# Side-chain replacements in a minibinder against a Roadblock/LC7 domain

A helical tryptophan, with acidic residues on one side and a hydrophobic patch on the other, marks this site on a Roadblock/LC7 domain-containing protein from Polyangiaceae. The structures and binding effects described here are all computed, not measured.

Target sequence: MKNERRRKRSEMVQEAASLYLEAVIERNRIKAMALASDEGLLVAGAGDGYDHEWLAALGVVTGEPHFDGMIAEITRGEGMVSFDVPVHGRTLRLSAVGKSPPSLEDASAALSRIFAPLFGASTPVVATS

Starting minibinder: MSEEERILRAMKRALAMGFRSLGRLLREAKSEEEDKEVEEKIAELEESFKAYKEAEKAFKASQ

Modelled complex:
């Protein structure tokens, strides 16, 4: 069944992404991470004690001063940084609770390898034939 | 899971949807009218977050 194979492939990639985020957390002074679409939909998360869906959604408004209070409450004072990560011509958004996110280059390389089964054969959206 | 837990999860999801919707609006706002819409949405989200925290506190106190 096409839907079941697509779902299983997506679940495997999401699990691999979560394992990558867990490894990043262990290597750095990070409490939790969320990988999201550019619209803030959660793709993968890591780190206990945080709602990863909220971190993903808040990631799209990080840097707007009106949300500093909510971010502080949700992160228990640790704060959150967010940045865009290019992966196979798409933009994902990575958010981290704490001060030490991985480099953009490292994140892009790792996530590109992880997402290859889903994104690797994609036709560029802006190209018309 | 309890009815109270289900309600709290629903409130959290609604807040997440609100944050995402506002993110789109912030990126697309180009006029004073749209800037005002952004401010109204922020105030709405702040109220909803406060309501969630009050409900969460009440639920935890009942445990």
């Amino acid at each position: 069944m096409k839907n079941e194979r697509r779902r299983k492939r997506s679940e495997m990639v999401q699990e691999a992404a979560s394992l990558y985020l867990e490894a990043v957390i262990e290597r750095n002074r990070i409490k939790a991470m969320a990988l999201a679409s550019d619209e803030g939909l959660l793709v993968a998360g890591a780190g206990d004690g945080y709602d990863h869906e909220w971190l993903a959604a808040l990631g799209v408004v990080t840097g707007e001063p009106h949300f500093d209070g909510m971010i502080a409450e949700i992160t228990r004072g640790e704060g959150m940084v967010s940045f865009d990560v290019p992966v196979h011509g798409r933009t994902l958004r990575l958010s981290a609770v704490g001060k030490s996110p991985p480099s953009l280059e490292d994140a892009s390389a790792a996530l590109s390898r992880i997402f290859a089964p889903l994104f690797g054969a994609s036709t560029p959206v802006v190209a018309t034939s | 899971m309890s009815e109270e837990e289900r309600i709290l999860r629903a409130m959290k999801r609604a807040l997440a949807m609100g944050f995402r919707s506002l993110g789109r609006l912030l990126r697309e706002a180009k006029s004073e009218e749209e800037d005002k819409e952004v401010e109204e949405k922020i105030a709405e989200l702040e109220e909803s977050f406060k309501a969630y925290k009050e409900a969460e506190k009440a639920f935890k106190a009942s445990q």

Each candidate carries one or more binder replacements and is compared with the reference, the best design so far.

## p.Lys12Met and p.Ala16Lys

Combining p.Lys12Met and p.Ala16Lys in the binder's first helix lowers predicted affinity. In the starting design, Lys12 forms a salt bridge with target Asp51 and meets target Trp54 through packing and a backbone hydrogen bond, while Ala16 grazes target Glu53, Trp54 and Ala57. The candidate cannot be placed reliably. A lost charge pair or crowding at position 16 could be responsible.

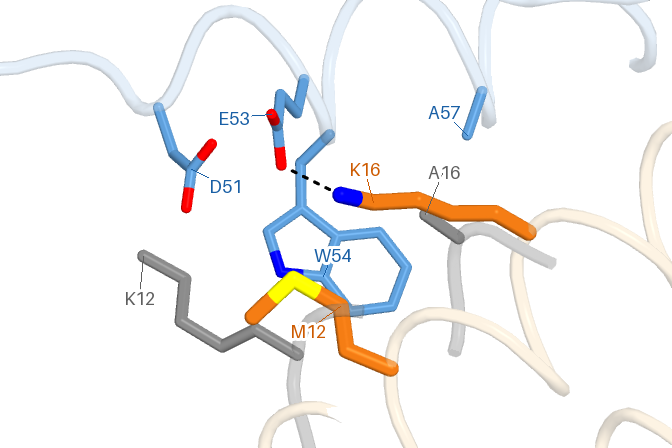
Replacements p.Lys12Met and p.Ala16Lys, with old side chains gray, new ones orange, and target Asp51, Glu53, Trp54 and Ala57 blue. Here and below, any dashes link polar atoms that lie close in one sampled model; some don't hold up in repeat predictions, and the text doesn't count them.

## p.Phe49Asn

Predicted affinity is lower with p.Phe49Asn, in the second helix. The original ring lies against target Trp54, Met70, Glu73 and Ile74, whereas the candidate yields no dependable binding geometry. A small polar amide is probably a poor substitute on this largely nonpolar surface.

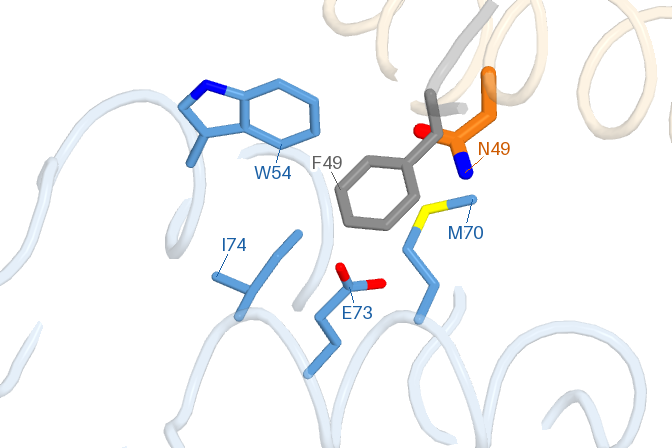
Replacement p.Phe49Asn with target Trp54, Met70, Glu73 and Ile74.

## p.Gly23Ala and p.Lys53Arg

Together, p.Gly23Ala and p.Lys53Arg give higher predicted affinity, and this candidate becomes the reference. In the first helix, Gly23 only skims target Val60 and Val61, while alanine rests on Val60. In the second, Lys53 hardly reaches target Glu73, while arginine forms a salt bridge with it.

Binder Lys12 also gains a salt bridge to target Glu53, but gives up its packing on Asp51 and its hydrogen bond to Trp54, and binder Arg20 leaves target Ala57. Alanine's helix preference and arginine's reach may both help, though neither is tested alone.

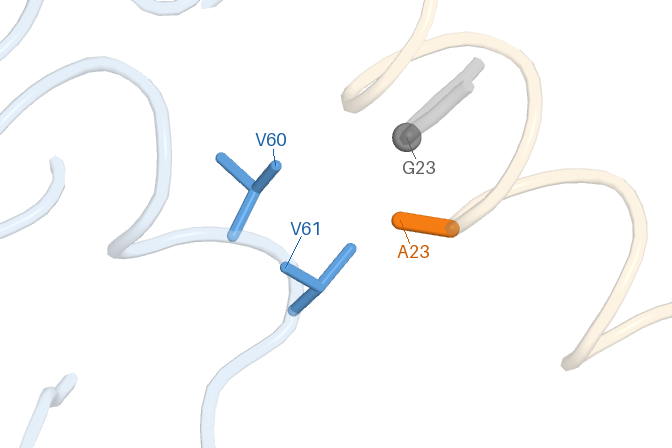
Replacement p.Gly23Ala beside target Val60 and Val61.

## p.Leu15Glu

The replacement p.Leu15Glu leaves predicted affinity essentially unchanged and is not kept. Both side chains lean on target Trp54 from the first helix. Glutamate's methylene groups may supply enough of the nonpolar contact that leucine provides.

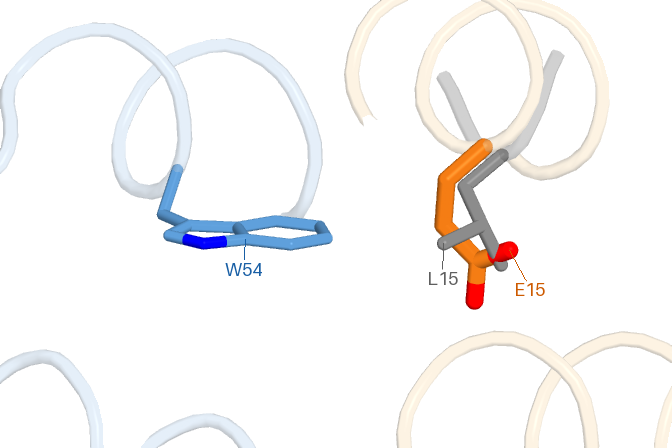
Replacement p.Leu15Glu beside target Trp54.

## p.Ala23Thr

With p.Ala23Thr, predicted affinity falls. Alanine's packing against target Val60 gives way to a hydrogen bond with that residue's backbone. The bond may not repay the cost of stripping water from a hydroxyl and placing a β-branched residue in a helix.

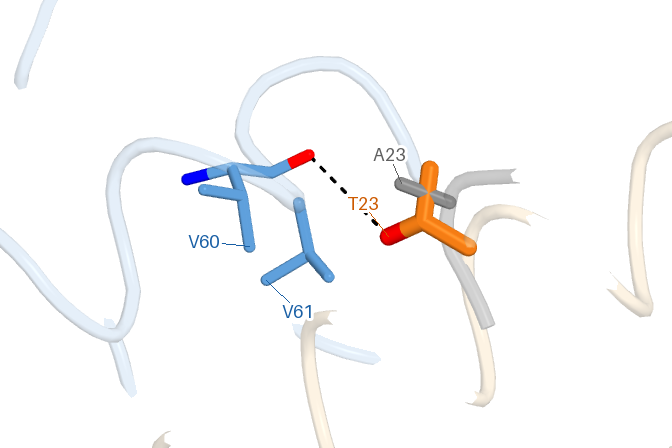
Replacement p.Ala23Thr with target Val60 and Val61.

## p.Ala16Tyr

The candidate carrying p.Ala16Tyr has much lower predicted affinity. Alanine makes only glancing contact with target Ala57, and no trustworthy arrangement of the complex emerges with tyrosine. A light contact need not mean spare room, and the ring is plausibly too large.

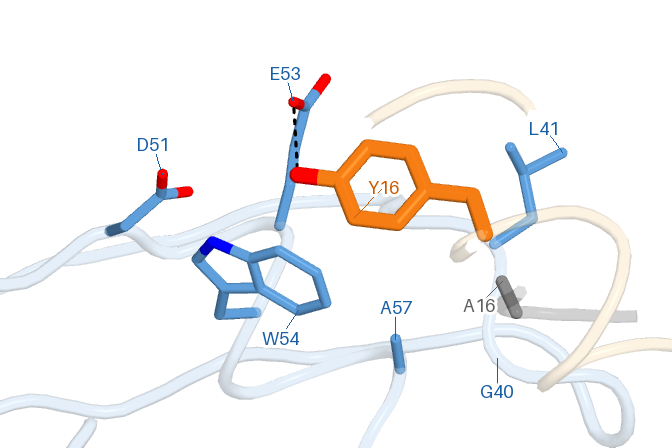
Replacement p.Ala16Tyr among target Gly40, Leu41, Asp51, Glu53, Trp54 and Ala57.

## p.Leu15Arg

Predicted affinity drops sharply with p.Leu15Arg. Leucine lies against target Trp54, but the candidate's placement is too uncertain to assign contacts to arginine. Since glutamate is tolerated here, the difficulty may be arginine's length or its positive charge near binder Lys12, rather than polarity itself.

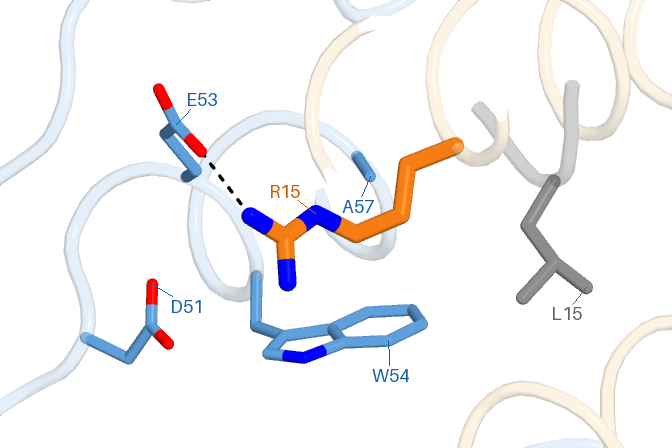
Replacement p.Leu15Arg with target Asp51, Glu53, Trp54 and Ala57.

## p.Met17Glu

Introducing p.Met17Glu into the first helix lowers predicted affinity. Neither residue touches the target consistently, yet contacts change elsewhere. Binder Lys12 and Arg20 recover their starting contacts, with Lys12 losing its salt bridge to target Glu53. Binder Ile42 and Phe49 part from target Phe67 and Met70, respectively. The effect appears indirect, perhaps arising from how the helices sit together.

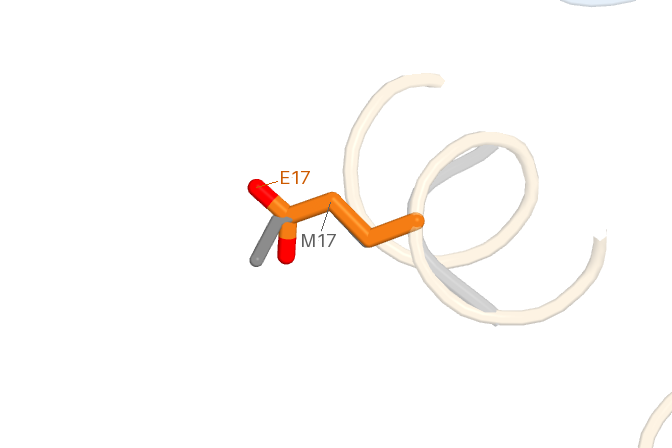
Replacement p.Met17Glu, with the old binder superimposed on the new pose and no target residue near enough to draw.

## p.Phe19Leu and p.Ile42Asn

Pairing p.Phe19Leu with p.Ile42Asn results in lower predicted affinity. From the first helix, Phe19 covers target Ala57, Leu58, Phe67 and Met70; leucine trades the Met70 contact for Val61. From the second, Ile42 meets target His66 and Phe67, whereas asparagine retains only His66.

Binder Leu26 settles onto target His66 and Phe67, and binder Ala23 leaves target Val60. Both replacements remove nonpolar bulk around Phe67, a likely cost that cannot be apportioned between them here.

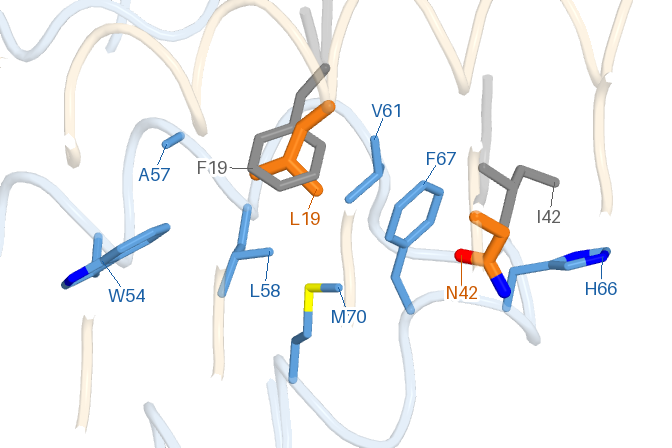
Replacements p.Phe19Leu and p.Ile42Asn with target residues including Ala57, Leu58, Val61, His66, Phe67 and Met70.

## p.Leu45Ile

Predicted affinity declines with p.Leu45Ile, in the second helix. Leucine brushes target Met70, and isoleucine brushes both Met70 and Phe67. Meanwhile, binder Ala23 loses target Val60 and binder Ile42 loses target Phe67. Moving the branch point closer to the backbone may disturb the surrounding packing.

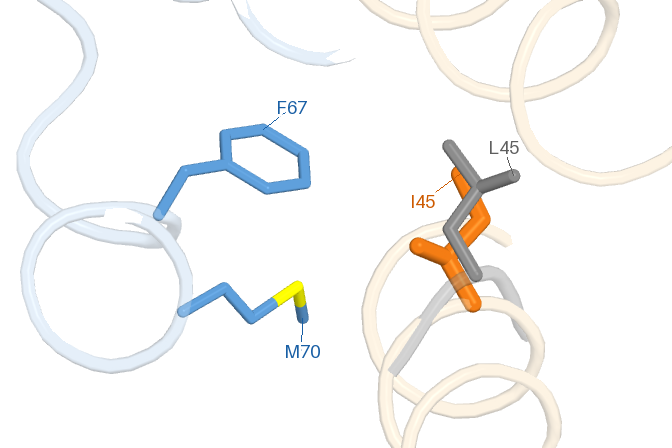
Replacement p.Leu45Ile near target Phe67 and Met70.

## p.Met11Trp

Predicted affinity is higher with p.Met11Trp, which is carried into the reference. Neither side chain at this first-helix position holds a lasting contact with the target, so the contacts do not explain the gain.

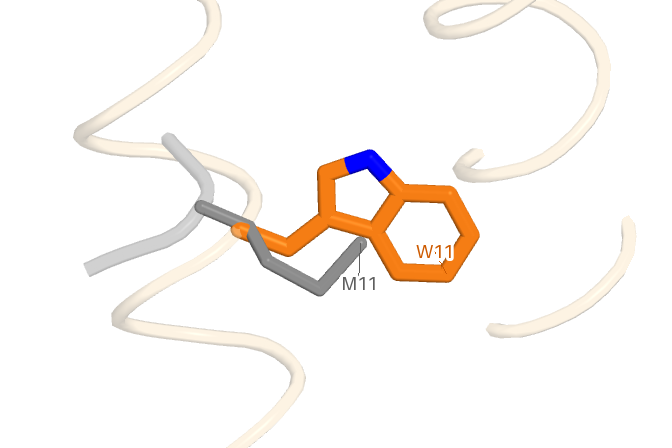
Replacement p.Met11Trp, with no target residue close enough to show.

## p.Lys12Ile

The replacement p.Lys12Ile makes predicted affinity far lower. Isoleucine still touches target Trp54 but cannot reproduce lysine's salt bridges to target Asp51 and Glu53. Binder Ala16 and Glu46 also lose target Ala57 and Met70, respectively. New packing against target Val61 and Leu41 does not compensate, suggesting that a positive charge matters at this acidic edge.

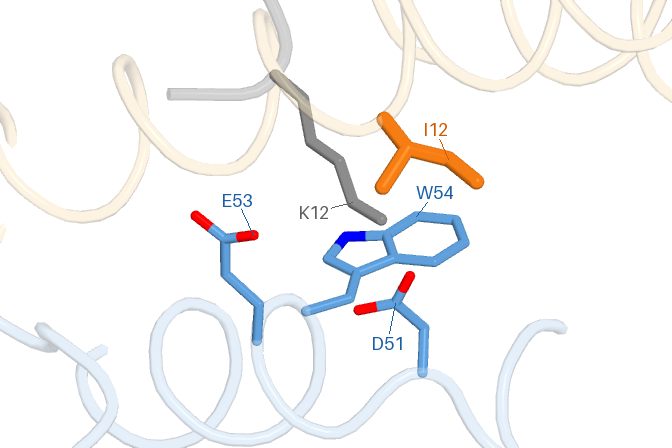
Replacement p.Lys12Ile with target Asp51, Glu53 and Trp54.

## p.Ala16Tyr alongside Trp11

Applied to the reference that now contains Trp11, p.Ala16Tyr again gives much lower predicted affinity. Alanine sits against target Ala57. Tyrosine keeps that contact, extends to target Gly40 and Leu41, and hydrogen-bonds to the backbone of target Gly40 and Leu42. The added contacts do not account for the loss, but accommodating the ring may cost more than they return.

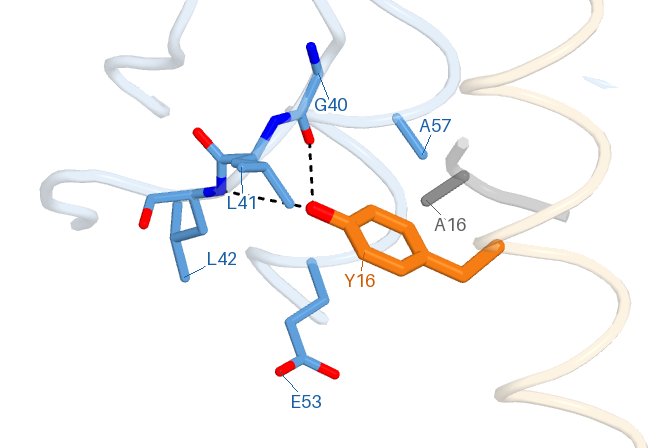
Replacement p.Ala16Tyr among target Gly40, Leu41, Leu42, Glu53 and Ala57.

## p.Tyr52Phe

Lower predicted affinity follows p.Tyr52Phe, in the second helix. Either ring rests against target Trp54, although binder Ala23 loses target Val60 in the candidate. The tyrosine hydroxyl seems useful, but no specific contact reveals why.

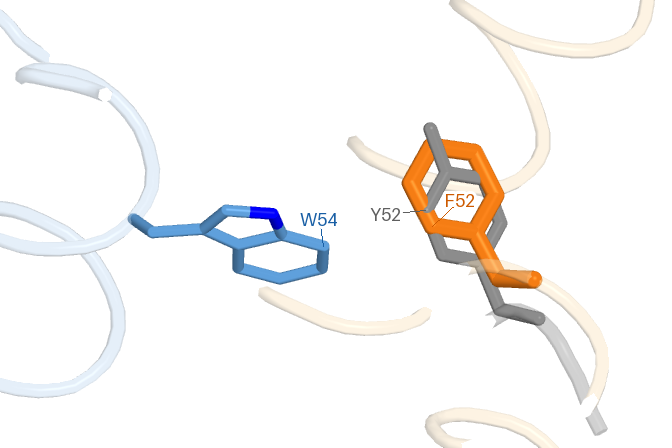
Replacement p.Tyr52Phe beside target Trp54.

## p.Ile42Asn

On its own, p.Ile42Asn lowers predicted affinity greatly. Both residues touch target His66, but the binder shifts on the target. Binder Phe19 loses target Phe67, Ala16 loses target Ala57, and Lys12 exchanges its salt bridge to target Glu53 for a backbone hydrogen bond to Trp54. Binder Arg20 picks up target Leu41 and Ala57.

Isoleucine may therefore help to seat the whole binder. The milder loss when paired with p.Phe19Leu comes from a different reference and does not establish that leucine compensates.

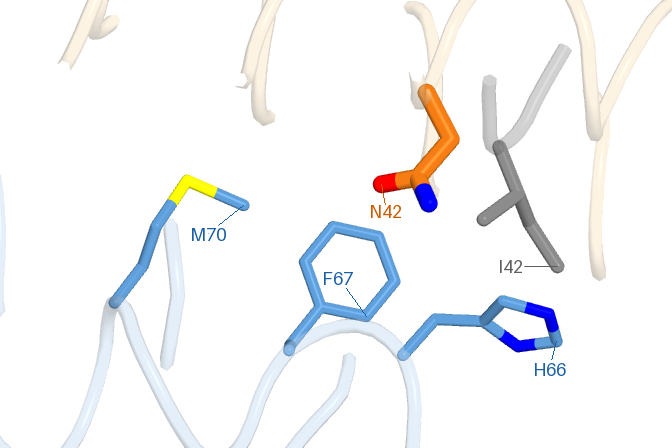
Replacement p.Ile42Asn with target His66, Phe67 and Met70.

## p.Leu15Gly and p.Arg20Met

The candidate with p.Leu15Gly and p.Arg20Met shows far lower predicted affinity. Glycine forfeits leucine's contact with target Trp54, which binder Phe19 now touches. Arg20 lies along target loop residues Asp38 and Glu39 and hydrogen-bonds to the Asp38 backbone; methionine keeps Glu39 and reaches target Val60 but lacks that bond. Lost packing, a more flexible first helix and the missing bond are all possible causes.

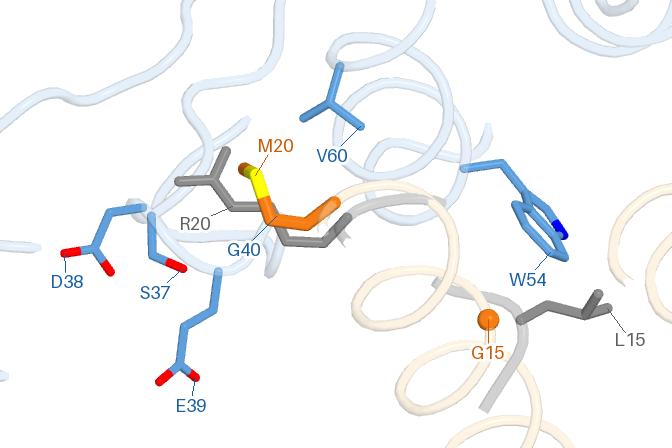
Replacements p.Leu15Gly and p.Arg20Met with target residues including Asp38, Glu39, Trp54 and Val60.

## p.Ser21Val

With p.Ser21Val, predicted affinity rises, and the replacement is retained. This first-helix position has no persistent target contact before or after. Nearby, binder Phe19 gains target Trp54 and Val61, and binder Ala23 moves from target Val60 to Val61, while binder Ala16 and Leu22 release target Ala57 and Phe67, respectively. Valine may act indirectly by adjusting how the helix lies on the hydrophobic patch.

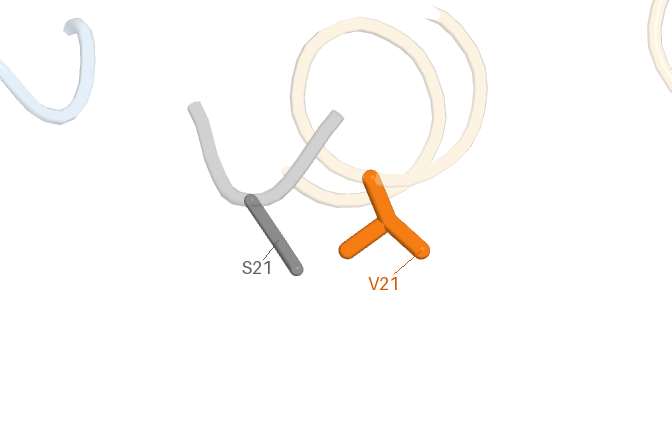
Replacement p.Ser21Val, with no target residue within drawing range.

## The design with p.Met11Trp, p.Ser21Val, p.Gly23Ala and p.Lys53Arg

The best design overall combines these replacements. Its interface is modelled with confidence, and its predicted affinity is much higher than that of the start.

Final sequence: MSEEERILRAWKRALAMGFRVLARLLREAKSEEEDKEVEEKIAELEESFKAYREAEKAFKASQ

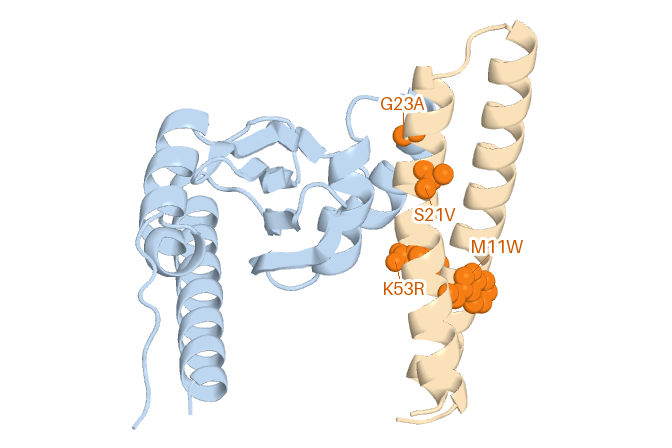
The whole final complex, with the target pale blue, the binder pale orange and side chains that differ from the start as orange spheres.

The predictions favor an aromatic core, with binder Phe19 and Phe49 covering the surface around target Trp54 and Met70, and Tyr52 flanking the tryptophan. Nonpolar Ile42 suits target His66 and Phe67. At the edges, positive side chains match the target's acids: binder Lys12 pairs with target Asp51 and Glu53, and binder Arg53 with target Glu73. The individual contributions of binder Phe19, Arg20 and Arg53 remain unresolved.

Elsewhere on the binder, small alanines are favored at positions 16 and 23, and position 15 accepts leucine or glutamate against target Trp54. Trp11, Met17, Val21 and Leu45 are preferred to the alternatives tried, despite little or no direct contact. The predictions disfavor bulk at 16, arginine at 15, threonine at 23, asparagine at 42 or 49, and removal of either the charge at 12 or the hydroxyl at 52.